# Substitutions in a minibinder against peptidoglycan-associated lipoprotein

The target is peptidoglycan-associated lipoprotein.

Target sequence: MKVLKSTIAAFALLFFTACCSHHKTPGETVETADATSVQELEGKIGDRVFFALNESTLSTEAKNTLARQSEFMKSHPDLKFVIEGHCDERGTREYNLALGERRANSAMNYLISIGADPSKMTPISYGKERPAVVGHDEESWKQNRRAVTVIK

Starting binder sequence: SKEELKRRIKRLERRKKIVNTIMDILMELYEKIKDDDDEEIEEIFDEMFDALTRILTSIEGELEIVENKYNQ

Folding the sequences together gives this model.
Amino acid sequence: MKVLKSTIAAFALLFFTACCSHHKTPGETVETADATSVQELEGKIGDRVFFALNESTLSTEAKNTLARQSEFMKSHPDLKFVIEGHCDERGTREYNLALGERRANSAMNYLISIGADPSKMTPISYGKERPAVVGHDEESWKQNRRAVTVIK
Amino acid sequence: SKEELKRRIKRLERRKKIVNTIMDILMELYEKIKDDDDEEIEEIFDEMFDALTRILTSIEGELEIVENKYNQ
């Protein structure tokens, strides 16, 4: 079994094994690295904070969530994040675009103030264009007034 | 002095609350009269929201400065 024949057979096996290791590993999901980190952020830590109408001020609960996110960010120095700002449906598109930007910046600036690395975060605003809950009542609107931390 | 800074913070917080109340009322009015077929309503309300936002962010900027001094 020459190196070239082993290389061709190993090439096919390495591609298949590499696919299994990166995409189809038994016992671990294909998206294990990103899926595990996403599950921790979304399920254990909390990926989002909420705001009152027309406000970008962080509540005590929001600050507690962001503190947990900051510790998560520090323990994952290889990850980068987008801080998304969002609004409920009320108001003009341009007002909500600006309000979303203020919400994203409020969350990001707090994270930086408690030690998160600014080079790992990018703020963006979706204004009212990406509702988490479609609805026309306070129960829907309160879920949409948010800043969401997303793993790039 | 810390007493002067505390009074300034209290005044700025009151001004911020007033602007937010005006913003909430303006939002309610917009939602009642908005018309997808009338871009003039959108433009006029955008100008008012922008003006109130500039006032709000000016107050918030001053608050940050004064609060930093108070906590030193």

All structures and effects described here are computed rather than measured, and real binding may differ.

## p.Tyr30Thr, p.Glu31Trp and p.Asp46Ser

Once these substitutions enter the starting binder, the first parent, the predicted interaction weakens sharply. Thr30 hydrogen-bonds to the backbone of target Gly91 but loses Thr92, while Trp31 trades its own Gly91 bond for contacts with target Glu89, His136 and Trp141. Ser46 only grazes target Thr92, so the new contacts may not offset the losses around that threonine.

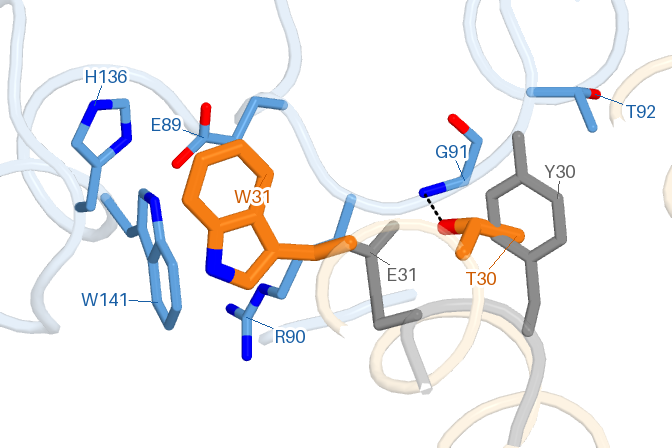
Substitutions p.Glu31Trp and p.Tyr30Thr, with old side chains gray, new ones orange, and target residues, including Arg90, Gly91 and Trp141, blue. In every panel, a dashed line is a polar contact in that particular model; the text goes by what most predictions agree on, which may be fewer bonds.

## p.Lys16Gln, p.Met23Ile and p.Tyr30Trp

This change to helix 1 helps predicted binding, and the variant becomes the parent. Gln16 gives up a hydrogen bond to target Thr57, and Ile23 keeps target Asn54 but loses Tyr95. Trp30 lies against target Gly91 and Thr92, as tyrosine does. Its larger ring may cover this loop better, although the contacts alone do not explain the gain.

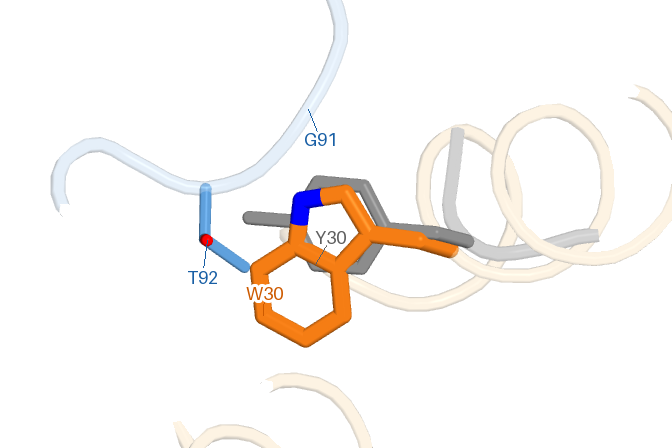
Substitution p.Tyr30Trp beside target Gly91 and Thr92.

## p.Ile23Thr, p.Glu42Thr and p.Thr57Gln

When these substitutions are introduced into the parent, modelled binding is essentially unchanged, and they are not kept. Thr23 preserves the contact with target Asn54. Thr42 largely withdraws from target Thr92, while binder Gln57 reaches target Arg102, so small losses and gains may cancel.

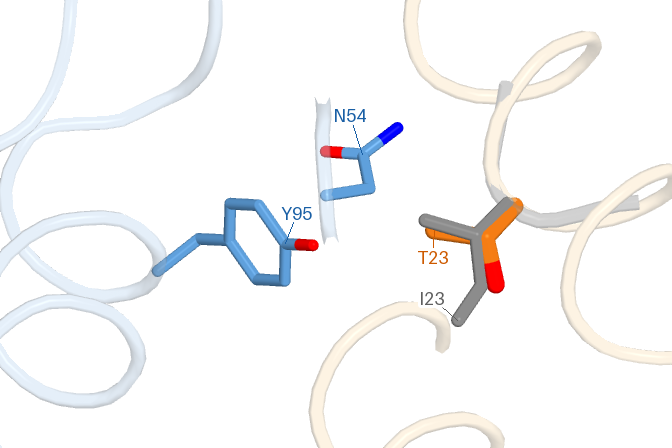
Substitution p.Ile23Thr with target Asn54 and Tyr95.

## p.Ile23Val, p.Glu42Gln and p.Glu64Gln

Predicted affinity for this variant goes up, making it the new parent. Val23 contacts target Tyr95 as well as Asn54, while Gln42 scarcely meets target Thr92. Gln64 forms a hydrogen bond to target Asn109 that glutamate lacks. Also on helix 2, Leu56 settles against target Arg102, and Glu60 gains a salt bridge to that arginine and a hydrogen bond to target Ser56. This broader engagement plausibly explains the gain, but no single substitution can be credited.

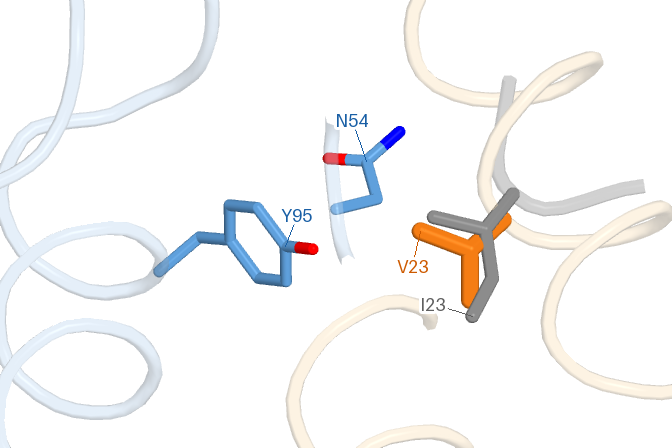
Substitution p.Ile23Val with target Asn54 and Tyr95.

## p.Ile25Lys, p.Met27Ile and p.Asn68Met

Computed affinity following these substitutions turns out lower. Ile27 retains target Arg90 and Tyr95 but loses Gly91, perhaps because a branched side chain lacks methionine's reach. Neither Lys25 nor Met68 of the binder makes a lasting target contact.

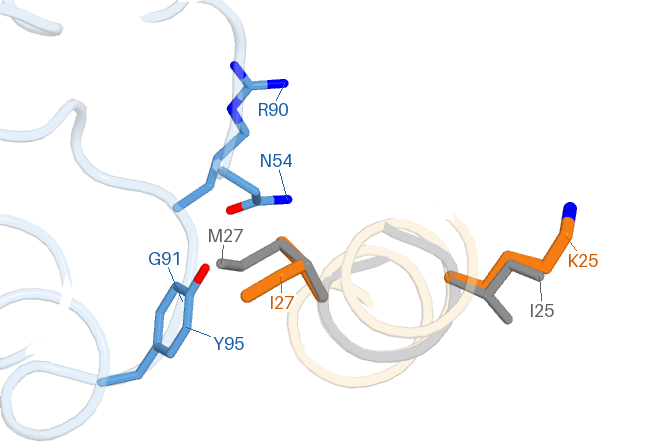
Substitutions p.Met27Ile and p.Ile25Lys, with the parent overlaid on the variant's pose, and target Arg90, Gly91 and Tyr95.

## p.Met27Tyr, p.Glu31Trp and p.Leu56Asp

Once these substitutions are made, the modelled interaction weakens greatly, and the binder cannot be placed reliably. In the parent, Met27 and Glu31 engage target Arg90 and Gly91, and Leu56 rests on target Arg102. Bulky rings may crowd the loop, while aspartate removes a nonpolar surface.

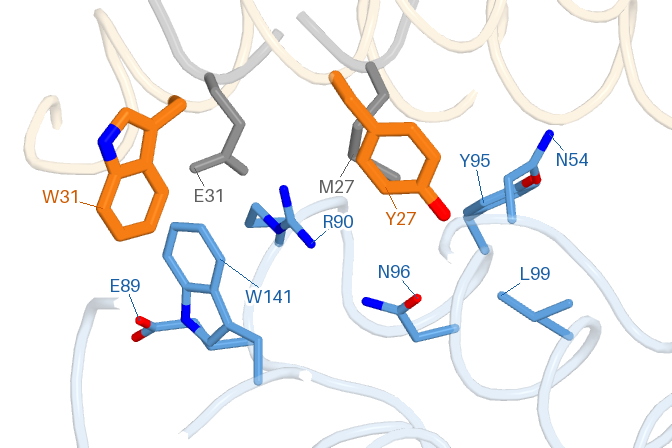
Substitutions p.Met27Tyr and p.Glu31Trp with target residues including Arg90, Tyr95 and Trp141.

## p.Asp24Ala, p.Asp46Tyr and p.Leu56Lys

This change severely hurts predicted binding and leaves the binder's position uncertain. The parent's Asp24 and Asp46 hydrogen-bond to target Asn54 and Thr92, respectively. Alanine cannot supply the first bond, tyrosine may be too large for the second, and Lys56 could repel target Arg102.

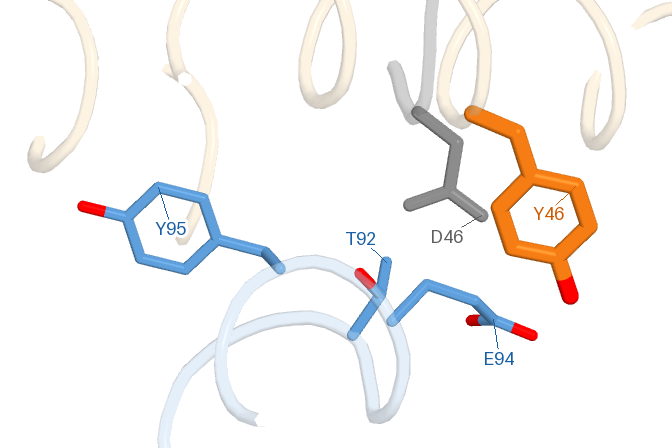
Substitution p.Asp46Tyr with target Thr92, Glu94 and Tyr95.

## p.Asp24Glu, p.Met27Thr and p.Leu56Met

When the parent receives these substitutions, expected binding is much weakened. Glu24 loses the hydrogen bond to target Asn54 despite keeping the charge, suggesting that length matters. Thr27 holds only target Arg90, and Met56 merely brushes target Arg102. Binder Gln64 also separates from target Asn109.

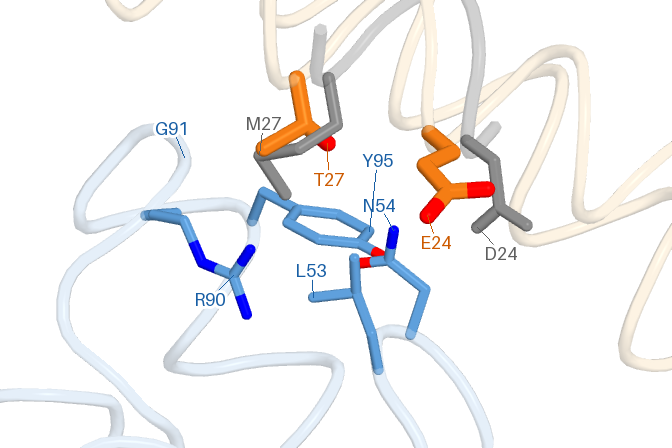
Substitutions p.Met27Thr and p.Asp24Glu with target Leu53, Asn54, Arg90, Gly91 and Tyr95.

## p.Met27Thr, p.Trp30Tyr and p.Asp46Lys

Predicted affinity for this variant goes down. Lys46 turns a like-charge pairing with target Glu94 into a salt bridge but forfeits the Thr92 hydrogen bond. Thr27 bonds to target Asn54 while losing Gly91 and Tyr95, and Tyr30 keeps tryptophan's partners. The new polar contacts apparently do not compensate for a looser fit on the loop.

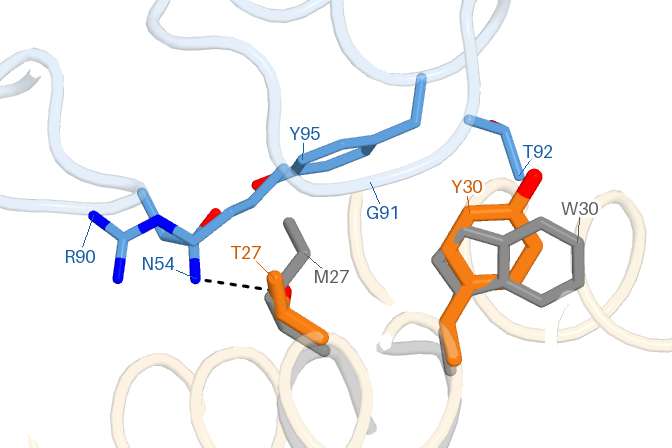
Substitutions p.Met27Thr and p.Trp30Tyr with target Asn54, Arg90, Gly91, Thr92 and Tyr95.

## p.Met27Arg, p.Glu31Asp and p.Phe49His

Modelled affinity after these substitutions turns out far lower, with no dependable binding geometry. The parent's Met27 and Phe49 both lie against target Tyr95, which polar replacements may cover poorly. Arg27 could also repel target Arg90, and Asp31 may fall short of the target's Gly91 backbone.

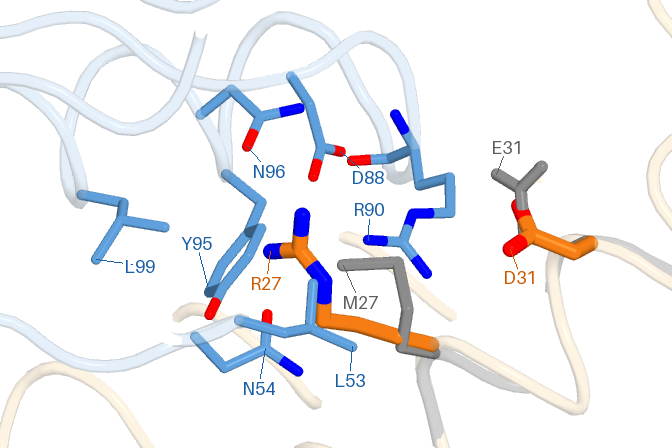
Substitutions p.Met27Arg and p.Glu31Asp, overlaid on the parent's pose, with target residues including Asp88, Arg90 and Tyr95.

## p.Asn20Trp, p.Trp30Asn and p.Asp46Gln

Once these substitutions are introduced, the computed interaction weakens drastically, and no clear placement emerges. The parent's Trp30 and Asp46 both engage target Thr92, so replacing them may release that loop. Trp20 adds bulk where asparagine only skims target Asn54 and Glu55.

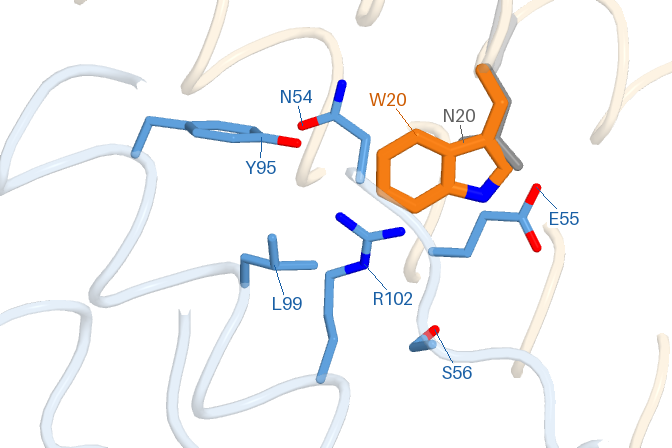
Substitution p.Asn20Trp, overlaid on the parent's pose, with target residues including Asn54, Glu55 and Tyr95.

## p.Leu56Val, p.Gln64Ile and p.Asn68Phe

This change to helix 2 hurts predicted binding. The shorter Val56 hardly reaches target Arg102, and Ile64 cannot keep the hydrogen bond to target Asn109. Phe68 finds no stable partner where asparagine grazes target Ser113, so the added nonpolar surface seems to go unused.

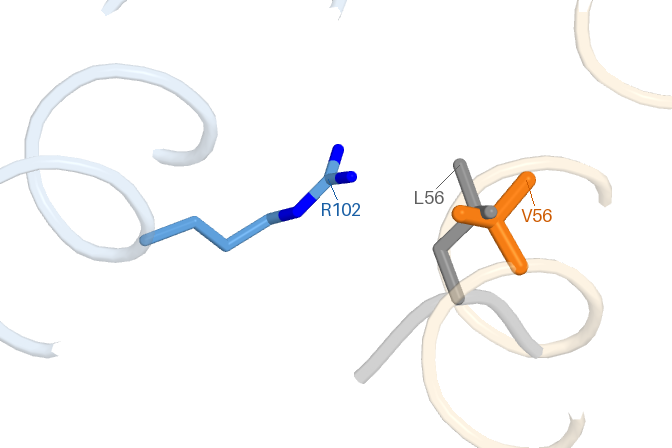
Substitution p.Leu56Val beside target Arg102.

## p.Asp24Glu, p.Phe49Asn and p.Gln64Glu

When these substitutions enter the parent, predicted binding is greatly weakened, and the new contacts cannot be assigned with confidence. Possible causes are removal of the Phe49 ring from target Thr92 and Tyr95, and disturbance of the hydrogen bonds from Asp24 to target Asn54 and from Gln64 to target Asn109.

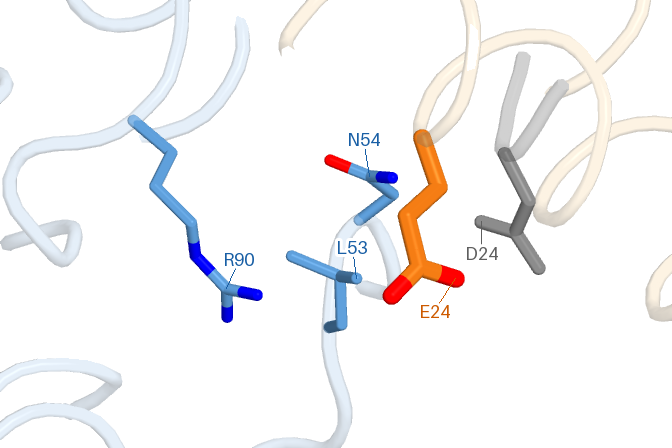
Substitution p.Asp24Glu with target Leu53, Asn54 and Arg90.

## p.Val23Ser, p.Glu31Tyr and p.Asp46Ser

Expected affinity for this variant goes down. Ser23 gains a backbone hydrogen bond with target Asn54 but leaves Tyr95. Tyr31 exchanges the bond to target Gly91 for one to Glu89 and adds contact with Trp141. Binder Ser46 and Trp30 both lose target Thr92, which may outweigh these additions.

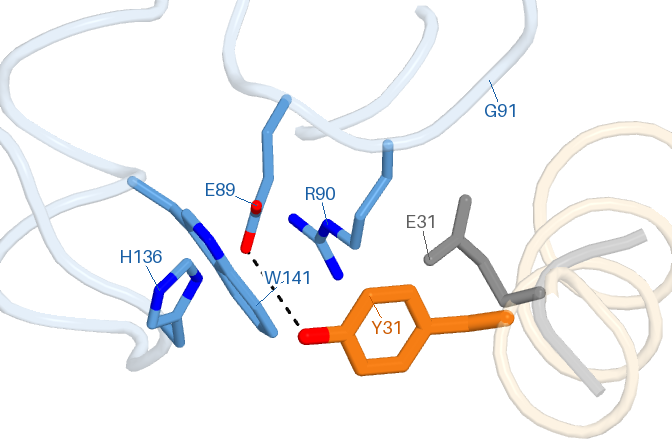
Substitution p.Glu31Tyr with target Glu89, Arg90, Gly91, His136 and Trp141.

## p.Met27Thr, p.Thr53Asp and p.Thr57Gly

Computed affinity following these substitutions turns out lower. Binder Asp53 converts a marginal contact with target Arg102 into a salt bridge, but Thr27 again trades target Gly91 and Tyr95 for a bond to Asn54. Binder Gly57, like threonine, only brushes target Arg102, and it may destabilize helix 2.

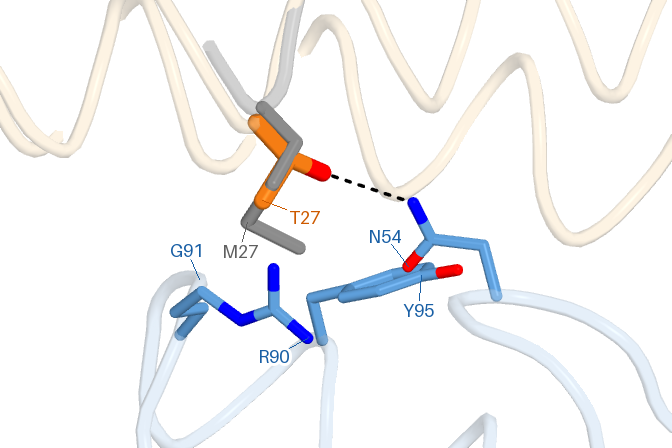
Substitution p.Met27Thr with target Asn54, Arg90, Gly91 and Tyr95.

## p.Asp46Glu, p.Leu56Ile and p.Glu60Asp

Once these substitutions are made, the predicted interaction weakens sharply. Glu46 loses target Thr92 yet remains near the negative charge of target Glu94. Asp60 keeps the salt bridge to target Arg102 but not the bond to target Ser56, while binder Ile56 still meets that arginine. Exact side-chain length therefore appears important even when charge is conserved.

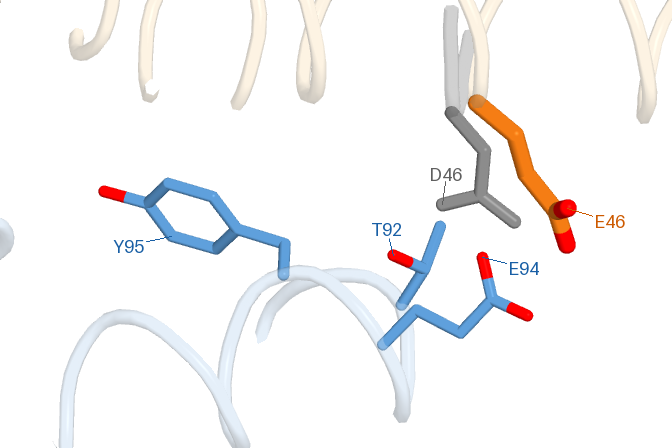
Substitution p.Asp46Glu with target Thr92, Glu94 and Tyr95.

## Final design and target preferences

The design with the best predicted binding carries p.Lys16Gln, p.Met23Val, p.Tyr30Trp, p.Glu42Gln and p.Glu64Gln relative to the start, and its interface is modelled with confidence.

Final binder sequence: SKEELKRRIKRLERRQKIVNTIVDILMELWEKIKDDDDEEIQEIFDEMFDALTRILTSIEGELQIVENKYNQ

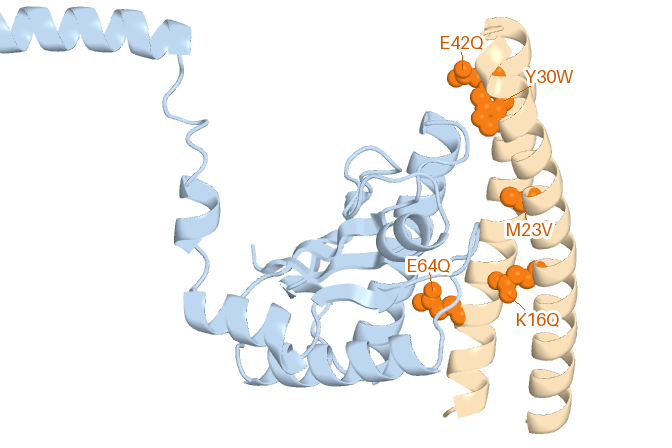
The final complex, with the target pale blue, the binder pale orange and side chains that differ from the start as orange spheres.

Because every variant combines substitutions, preferences at single positions are inferences. On helix 1, the predictions favor a compact Val23 against target Asn54 and Tyr95, a flexible Met27 spanning target Arg90, Gly91 and Tyr95, and a broad Trp30 ring over target Gly91 and Thr92. Hydrogen bonds from Asp24 to target Asn54 and from Glu31 to the target's Gly91 backbone flank this patch.

On helix 2, they favor a short Asp46 bonded to target Thr92, despite nearby Glu94, and an aromatic Phe49 against target Thr92 and Tyr95. Further along, nonpolar Leu56 rests on target Arg102, acidic Glu60 reaches both that arginine and target Ser56, and the Gln64 amide bonds to target Asn109.

The predictions disfavor replacing Met27, placing rings at binder position 31, polar residues at 49 or charges at 56, and altering the length of the hydrogen-bonding acidic side chains. New salt bridges and peripheral contacts do not appear to repay lost contact with target Gly91, Thr92 and Tyr95.